Reshaping a minibinder for a cyanobacterial GAF domain protein

The target is a GAF domain-containing protein from Cyanophyceae, possibly just one domain of it: MNNIHNSVNFDTPFIKSYLAILKNKKVVNHRDRTRKIIQEATEELASSFNGIPSNIDDVFIGLKNHLRKNPKILGSAFAFSPEIMCSCPFVLRDVNKFVSKDIADTLMYSNTVWYEVPVKQRKPIWSVPYFDIGKSGEDILLTTYSVPLFSRDSHIFGVVISDLLLARLEDIQKIE

The starting design is a 64-residue minibinder: MERIPLKTKEEYVEYLAMLVEWAPDDPEEVDEELVEAVRRALERLYEKLGGEAVDEVLEILKRR

Backbone model:
């Protein structure tokens, strides 16, 4: 093992200094435009919820229409605040069809970055790119736009999210 | 998210490059979530491939 000084660490000052070096010019990229489109579409979906939904089927219908209108979105969900209900209706694009499921059955969604961070910050936010597992078990890289929903008394009753696929790991491996 | 399924130096270069692209242009706007994502990637790279690999990845990114 070749440890330089046995005290190598990646502290915050080092990381910020390094990022500043790499961020040496402004680059227009196609993902900025796609993120803006998804952001606006997701905020429109979020605005369609006027209070706590009483009919889960209507939530699934709204999510499906949202995906139908926005082909770049991999999946979308309405995550209920667990204090109200432990439920997260989710619709995923699978080739030319949509798959609907409640991911609360298999995931503690309130612990995810796409739920916890926007709830804590009380504003819409894009997640840092993160890894997840695709439908066939493959590794995929995602970013997620989350919009927290507020009741009239300023309590958060849910979070609406949309997933953007950034890469499949197998495609990164091919670039070599 | 703590899962990092990367195996090679090139995979780490591509992932870190995506984090840089995602980052705000103003370094003072870099938030805790981005710093933590970069830290975890570098720590995992060090753990899996060693310090020489970290140095190589960091240098490759500077040249891009």
């Amino acid at each position: 093992m070749n440890n330089i000084h046995n005290s190598v660490n990646f502290d915050t000052p080092f990381i910020k200094s390094y990022l500043a070096i790499l961020k040496n010019k402004k680059v227009v990229n196609h993902r900025d435009r796609t993120r803006k489109i998804i952001q606006e579409a997701t905020e429109e979906l979020a605005s369609s919820f006027n209070g706590i939904p009483s009919n889960i089927d209507d939530v699934f219908i709204g999510l499906k229409n949202h995906l139908r209108k926005n082909p770049k979105i991999l999946g979308s969900a309405f995550a209920f605040s667990p204090e109200i209900m432990c439920s997260c209706p989710f619709v995923l694009r699978d080739v030319n069809k949509f798959v609907s499921k409640d991911i609360a059955d298999t995931l503690m969604y309130s612990n995810t970055v796409w739920y916890e961070v926007p709830v804590k910050q009380r504003k819409p936010i894009w997640s840092v790119p993160y890894f997840d597992i695709g439908k066939s078990g493959e590794d995929i890289l995602l970013t997620t736009y989350s919009v927290p929903l507020f009741s009239r008394d300023s309590h958060i009753f849910g979070v609406v999210i949309s997933d953007l696929l950034l890469a499949r790991l197998e495609d990164i491996q091919k670039i070599e | 998210m703590e899962r990092i399924p990367l195996k090679t130096k090139e995979e780490y270069v591509e992932y870190l490059a995506m984090l840089v692209e995602w980052a705000p242009d103003d370094p003072e706007e870099v938030d805790e979530e981005l710093v933590e994502a970069v830290r975890r990637a570098l720590e995992r790279l060090y753990e899996k491939l060693g310090g020489e690999a970290v140095d190589e990845v960091l240098e490759i990114l500077k040249r891009r």

The site has two main parts. The binder's opening loop and first helix cover a largely nonpolar patch around target Trp126, Pro129, Phe131 and Leu141, while its second and third helices lie along the target stretch from Phe10 to Leu22.

All structures and outcomes here come from computation, not experiment. Each round changes the parent, meaning the best design so far, and is judged against it.

Round 1. Would p.Glu33Asp + p.Ala37Arg disrupt binding? In the binder's second helix, Glu33 rests on target Val117 and Ala37 grazes target Val128. Prediction: Yes, severely. No reliable binding pose emerges. Arginine may be too bulky beside this nonpolar surface, though the shortened acid could also contribute.

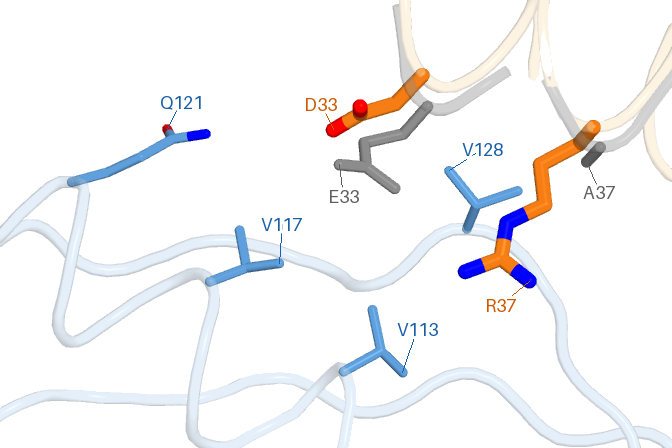
The p.Glu33Asp + p.Ala37Arg changes near target Val117 and Val128, with old side chains gray, new ones orange and target residues blue. The close-ups each come from a single predicted structure, whose polar contacts are dashed; the description keeps to bonds found in a majority of the models.

Round 2. Does p.Tyr15Val + p.Val38Phe + p.Glu43Tyr compromise recognition? Binder Tyr15, in the first helix, hydrogen-bonds to the target's Pro129 backbone and touches its Phe131 and Leu141. Second-helix Val38 meets target Ile15 and Leu19, and Glu43 meets target Phe10. Prediction: Yes, badly. No convincing complex forms, perhaps because one ring is lost while another crowds the target helix.

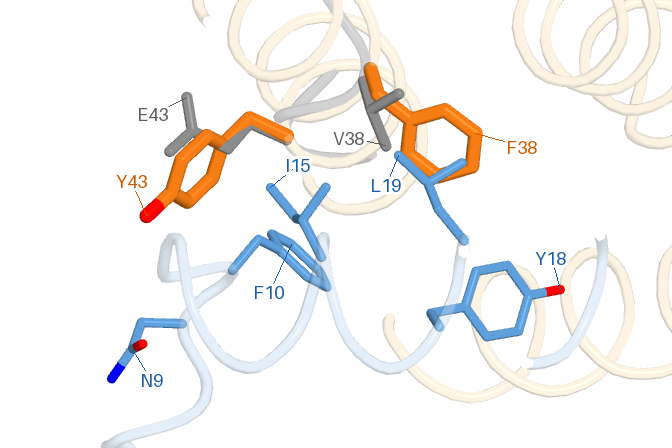
The p.Val38Phe + p.Glu43Tyr changes, overlaid on the parent's pose, near target Phe10, Ile15 and Leu19.

Round 3. How does p.Val20Phe + p.Val30Trp + p.Tyr46Ser compare with the parent? Binder Val20 contacts target Leu22 and Lys23, loop residue Val30 skims target Lys16 and Leu19, and Tyr46 leans on target Phe10. Prediction: It binds worse. Both new rings find contacts, but Ser46 hardly reaches Phe10, and binder Leu61 and Lys62 leave target Leu22. Those losses probably outweigh the gains.

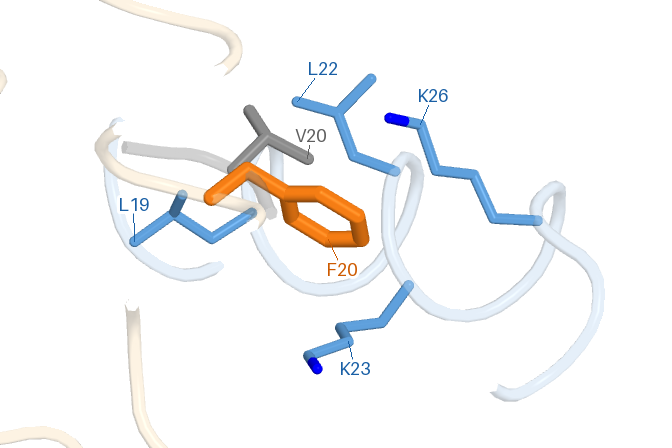
The p.Val20Phe change beside target Leu22 and Lys23.

Round 4. Is p.Arg3Ser + p.Val35Ser + p.Ala37Tyr predicted to bind more tightly or more loosely than the parent? Binder Arg3 forms a salt bridge with target Asp139, Val35 nestles among target Thr12, Ile15 and Lys16, and Ala37 borders target Val128. Prediction: Far more loosely, without a dependable pose. Losing both a charge pair and nonpolar packing is a plausible cause, as is crowding by tyrosine.

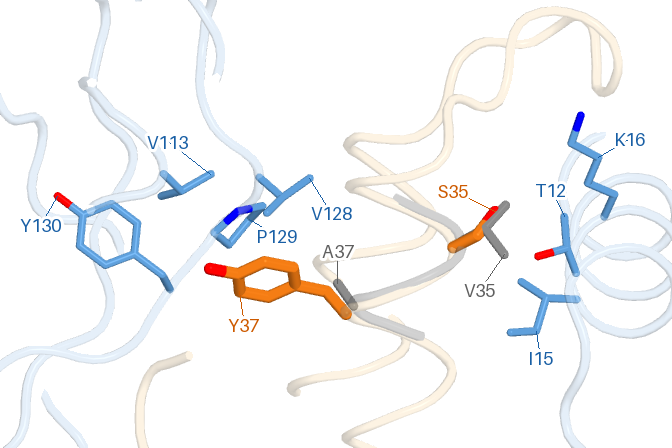
The p.Val35Ser + p.Ala37Tyr changes near target Ile15 and Val128.

Round 5. Is p.Trp22Met + p.Val35His + p.Lys62Ser affinity-enhancing, reducing or neutral? Binder Trp22, in the first helix, spans target Arg35 and Trp126 through Pro129. Binder Val35 sits against target Ile15, and third-helix Lys62 against target Tyr18 and Leu22. Prediction: Strongly affinity-reducing. The binder cannot be placed reliably. Methionine probably cannot replace tryptophan's broad face, although that change is not tested alone.

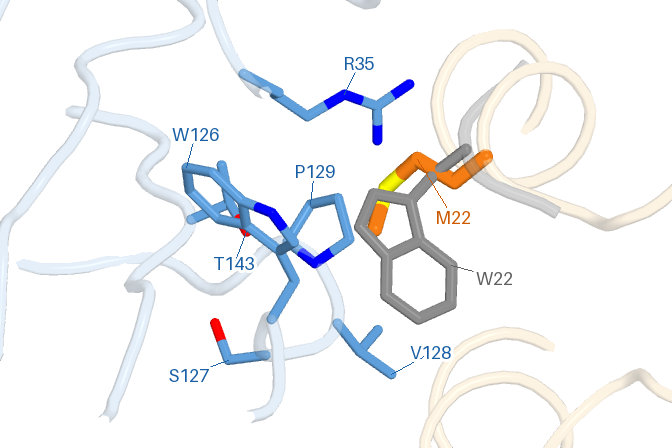
The p.Trp22Met change, overlaid on the parent's pose, near target Arg35, Trp126 and Pro129.

Round 6. Does binding get better or worse with p.Pro5Leu + p.Pro24Glu? Both are binder loop positions: Pro5 tucks against target Phe131, Asp139 and Leu169, while Pro24 brushes target Lys23. Prediction: Much worse, most likely. No clear pose remains. Proline restricts the backbone, so these loops may lose a useful shape.

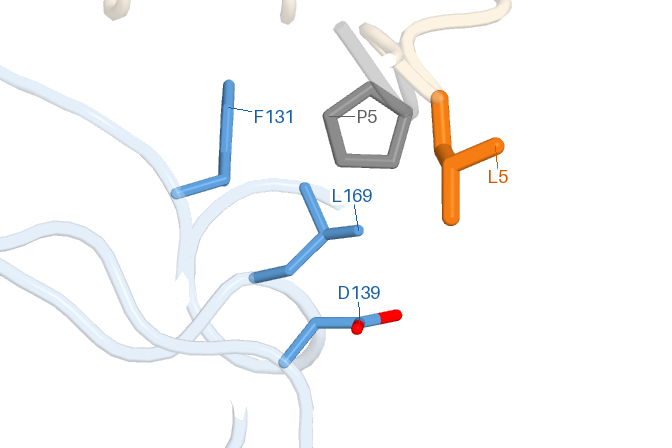
The p.Pro5Leu change among target Phe131, Asp139 and Leu169.

Round 7. Would p.Met18Phe + p.Leu58Met disrupt binding? Binder Met18, in the first helix, lies on target Leu141 and Ala167, and Leu58, in the third, on target Tyr18. Prediction: No, it enhances binding, and this becomes the parent. Both positions keep their partners, and Met58 also reaches target Phe14. A firmer ring on a nonpolar patch, a longer flexible chain between aromatics, or both may help.

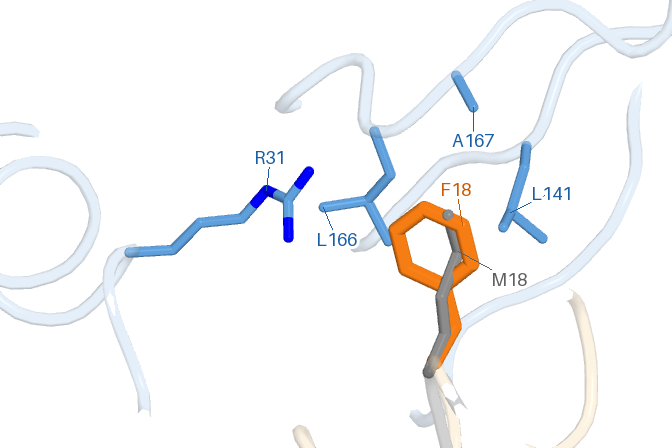
The p.Met18Phe change near target Leu141, Leu166 and Ala167.

Round 8. Does p.Glu14Gln + p.Asp25Thr + p.Arg63His compromise recognition? Binder Glu14 touches target Ile172, Asp25 pairs with target Lys23, and Arg63 just reaches target Lys25. Prediction: No, recognition is about the same, and the parent stays. Gln14 keeps its contact while Thr25 gives up the salt bridge, suggesting that this charge pair is dispensable.

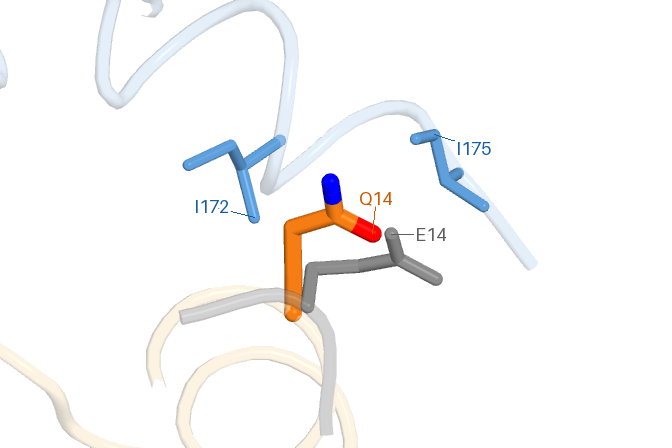
The p.Glu14Gln change beside target Ile172 and Ile175.

Round 9. How does p.Tyr15Leu + p.Glu43Val + p.Asp55Ala compare with the parent? Binder Tyr15 engages target Pro129, Phe131 and Leu141, Glu43 touches target Phe10, and Asp55 meets target Ile4 and His5. Prediction: It binds worse. Val43 keeps its contact, but the pose shifts, Leu15 moves to target Leu166 and Ala167, and binder Arg3 loses its salt bridge. Hydrogen bonds vanish at binder positions 15 and 55, and either may have held the alignment.

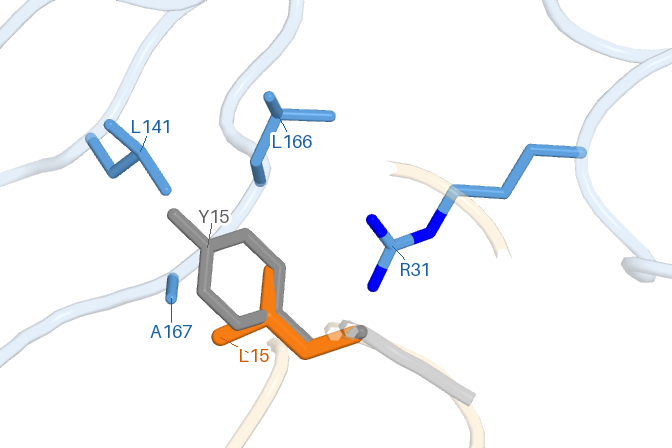
The p.Tyr15Leu change near target Leu166 and Ala167, with the parent overlaid on the new pose.

Round 10. Is p.Glu11Asp + p.Trp22Ser + p.Lys62Arg expected to bind more tightly or more loosely than the parent? Binder Glu11 hydrogen-bonds to target Gln173, Trp22 covers the patch around target Trp126, and Lys62 contacts target Tyr18, Leu22 and Lys25. Prediction: Far more loosely, with no trustworthy pose. Both variants lacking Trp22 have now fared badly, which implicates the missing ring without isolating it.

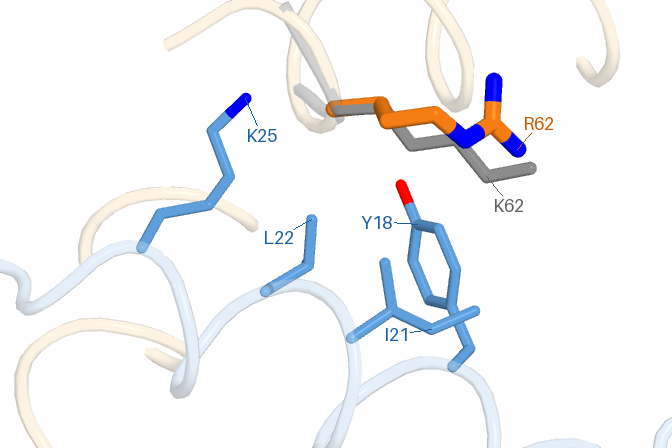
The p.Lys62Arg change, overlaid on the parent's pose, near target Tyr18, Leu22 and Lys25.

Round 11. Is p.Ala23Gly + p.Val30Ile affinity-enhancing, reducing or neutral? In the binder's loop, Ala23 makes a backbone hydrogen bond to target Lys23, and Val30 skims target Lys16 and Leu19. Prediction: Affinity-neutral, so neither change is kept. Ile30 settles on target Leu19 and Lys23, and binder Pro24 takes over the hydrogen bond, but binder Glu21 and Asp25 lose their salt bridges. Gains and losses seem to cancel.

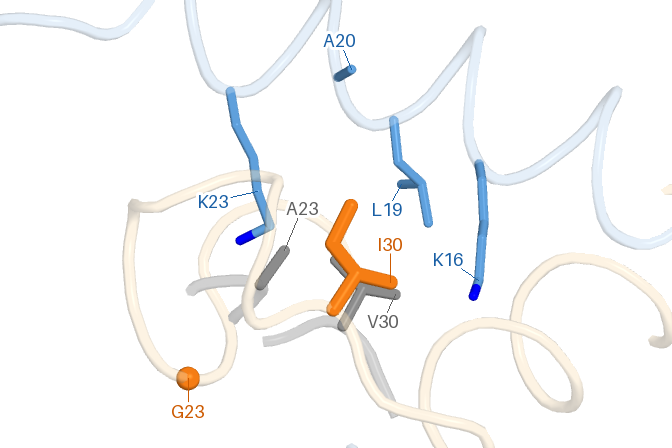
The p.Ala23Gly + p.Val30Ile changes near target Leu19 and Lys23.

Round 12. Does binding get better or worse with p.Leu6Ile + p.Glu21Ser + p.Tyr46Ile? Binder Leu6 touches target Phe131, Glu21 pairs with target Arg31, and Tyr46 meets target Phe10 and hydrogen-bonds to the target's Asn6 backbone. Prediction: Much worse, most likely. No credible pose survives, possibly because separate parts of the interface are weakened together.

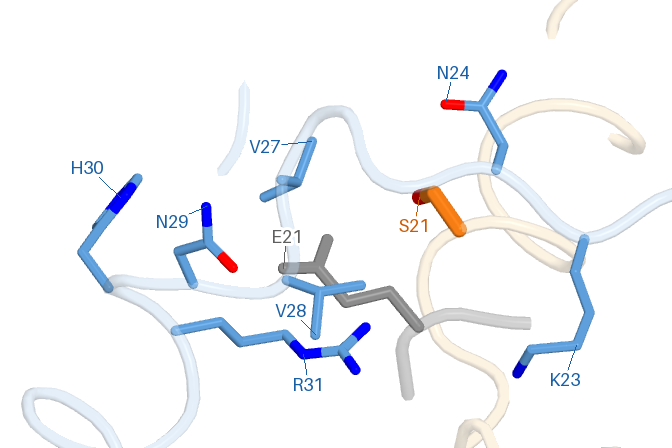
The p.Glu21Ser change near target Asn29 and Arg31.

Round 13. Would p.Met1Phe + p.Val38Tyr disrupt binding? Binder Met1 rests on target Val113, and Val38 on target Ile15 and Leu19. Prediction: Yes, binding weakens. Phe1 finds no steady partner. Tyr38 adds target Tyr18, but binder Lys62 slips off target Leu22. As in round 2, a ring at position 38 may be too large.

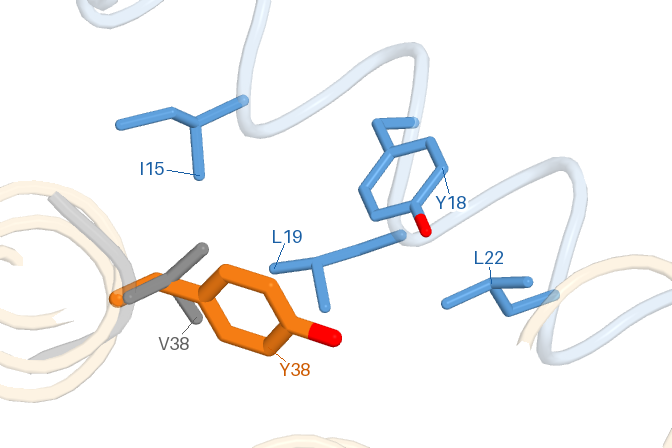
The p.Val38Tyr change among target Ile15, Tyr18 and Leu19.

Round 14. Does p.Glu2Ser + p.Glu10Arg compromise recognition? Neither binder Glu2, in the opening loop, nor Glu10, in the first helix, has a steady target contact. Prediction: No, recognition improves, and both changes are carried forward. Ser2 stays free and Arg10 only grazes target Ile175, so the contacts do not explain the gain. Reduced negative charge is one possibility.

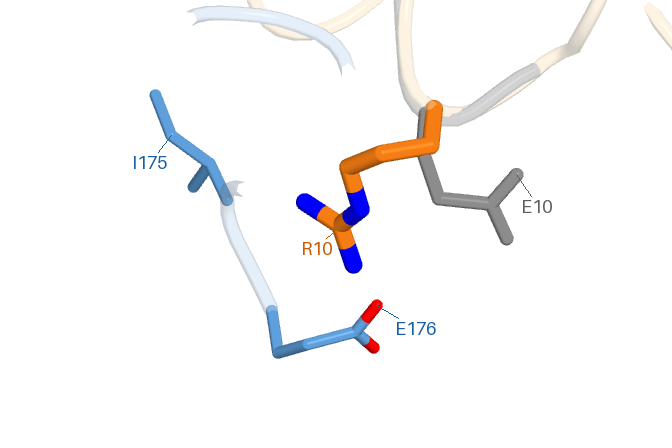
The p.Glu10Arg change near target Ile175 and Glu176.

Round 15. How does p.Leu19Thr + p.Ala23Glu + p.Lys62Val compare with the parent? Binder Leu19 lies on target Pro129, Ala23 bonds through its backbone to target Lys23, and Lys62 meets target Tyr18, Leu22 and Lys25. Prediction: It binds far worse, and its placement is uncertain. Shorter, beta-branched residues may cost both packing and helix stability, though the glutamate could share the blame.

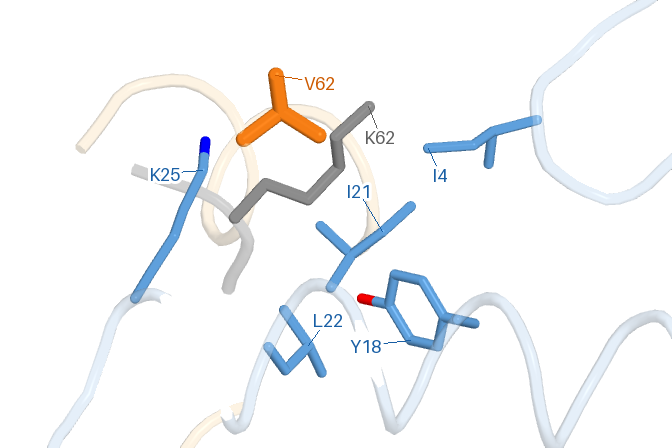
The p.Lys62Val change, overlaid on the parent's pose, near target Tyr18 and Leu22.

Round 16. Is p.Ala23Gly + p.Lys62Arg predicted to bind more tightly or more loosely than the parent? Binder Ala23 and Lys62 make backbone hydrogen bonds to target Lys23 and Lys25, respectively. Prediction: Neither; it binds about as well, and the parent stays. Arg62 keeps its bond and shifts onto target Ile21, while binder Pro24 again bonds to target Lys23. Arginine at 62 is therefore an unlikely cause of the loss in round 10.

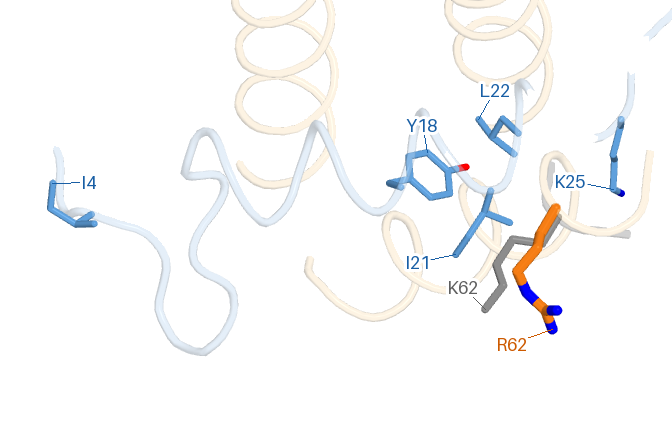
The p.Lys62Arg change beside target Ile21 and Lys25.

Round 17. Is p.Val20Asp + p.Met58Ile affinity-enhancing, reducing or neutral? Binder Val20 contacts target Leu22 and Lys23, and Met58 touches target Phe14 and Tyr18. Prediction: Affinity-neutral, leaving the parent in place. Asp20 hydrogen-bonds to target Tyr18, which may offset Ile58 losing target Phe14 and the backbone bond to that tyrosine.

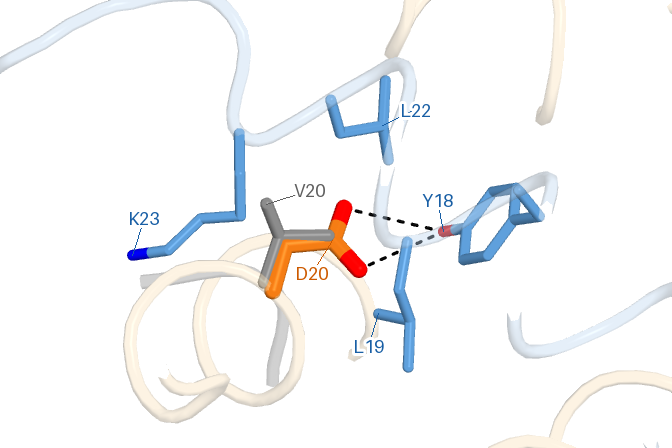
The p.Val20Asp change near target Tyr18 and Leu22.

Round 18. Does binding get better or worse with p.Pro5Lys + p.Arg64Thr? Binder Pro5 fits against target Phe131, Asp139 and Leu169, while terminal Arg64 has no steady partner. Prediction: Much worse, most likely. Lys5 pairs with target Asp139 and Thr64 bonds to target Lys26, but binder Arg3 loses its salt bridge, and binder Glu11 and Tyr15 lose their hydrogen bonds. Proline again seems to organize this region.

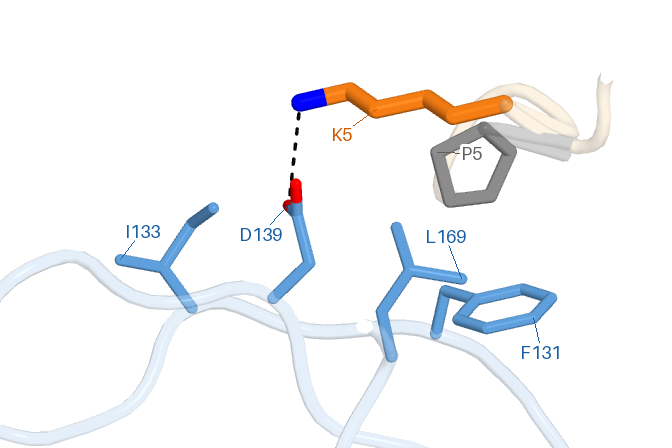
The p.Pro5Lys change near target Phe131, Asp139 and Leu169.

Round 19. Would p.Val30Ile + p.Leu34Phe + p.Lys62Arg disrupt binding? Binder Val30 touches target Lys16, second-helix Leu34 meets target Leu19 and Val128, and Lys62 contacts target Tyr18, Leu22 and Lys25. Prediction: No, it enhances binding, and the changes are kept. Phe34 covers target Val128 and Pro129, Ile30 takes over target Leu19, and Arg62 retains only its backbone bond. Since Ile30 and Arg62 each appeared in neutral variants, Phe34 is the likeliest contributor, perhaps with their help.

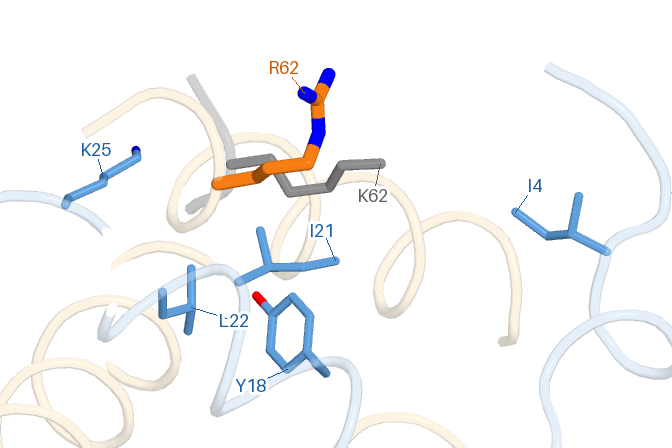
The p.Lys62Arg change near target Tyr18, Leu22 and Lys25.

The best design comes from round 19 and is predicted to bind far better than the start. It carries p.Glu2Ser + p.Glu10Arg + p.Met18Phe + p.Val30Ile + p.Leu34Phe + p.Leu58Met + p.Lys62Arg.

Its sequence is: MSRIPLKTKREYVEYLAFLVEWAPDDPEEIDEEFVEAVRRALERLYEKLGGEAVDEVMEILRRR

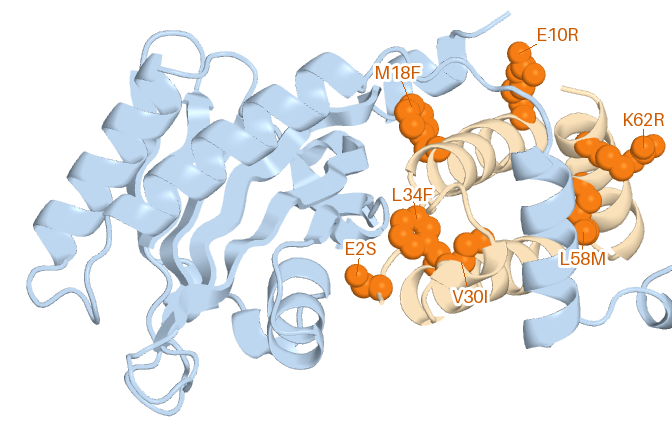
The final complex, with the target pale blue, the binder pale orange and side chains that differ from the start as orange spheres.

What does this target want? The predictions favor aromatic side chains on its main nonpolar patch: binder Tyr15 bonding to the target's Pro129 backbone, Phe18 on target Leu141, Trp22 against target Trp126, and Phe34 on target Val128. Beside them, they favor a rigid binder Pro5, with Arg3 paired to target Asp139.

Along the target's N-terminal stretch, the favored binder has compact valines at 35 and 38, isoleucine at 30, tyrosine at 46 against target Phe10, and a flexible methionine at 58 reaching target Phe14. Removing the acids at binder positions 2 and 10 together is also predicted to help, while 14, 23, 25 and 63 tolerate at least some substitutions.

The predictions argue against shrinking binder Tyr15, Trp22 or Tyr46, replacing Pro5, making position 35 polar, or adding bulk at 37 and 38. Because every round combines changes, each of these preferences remains an inference.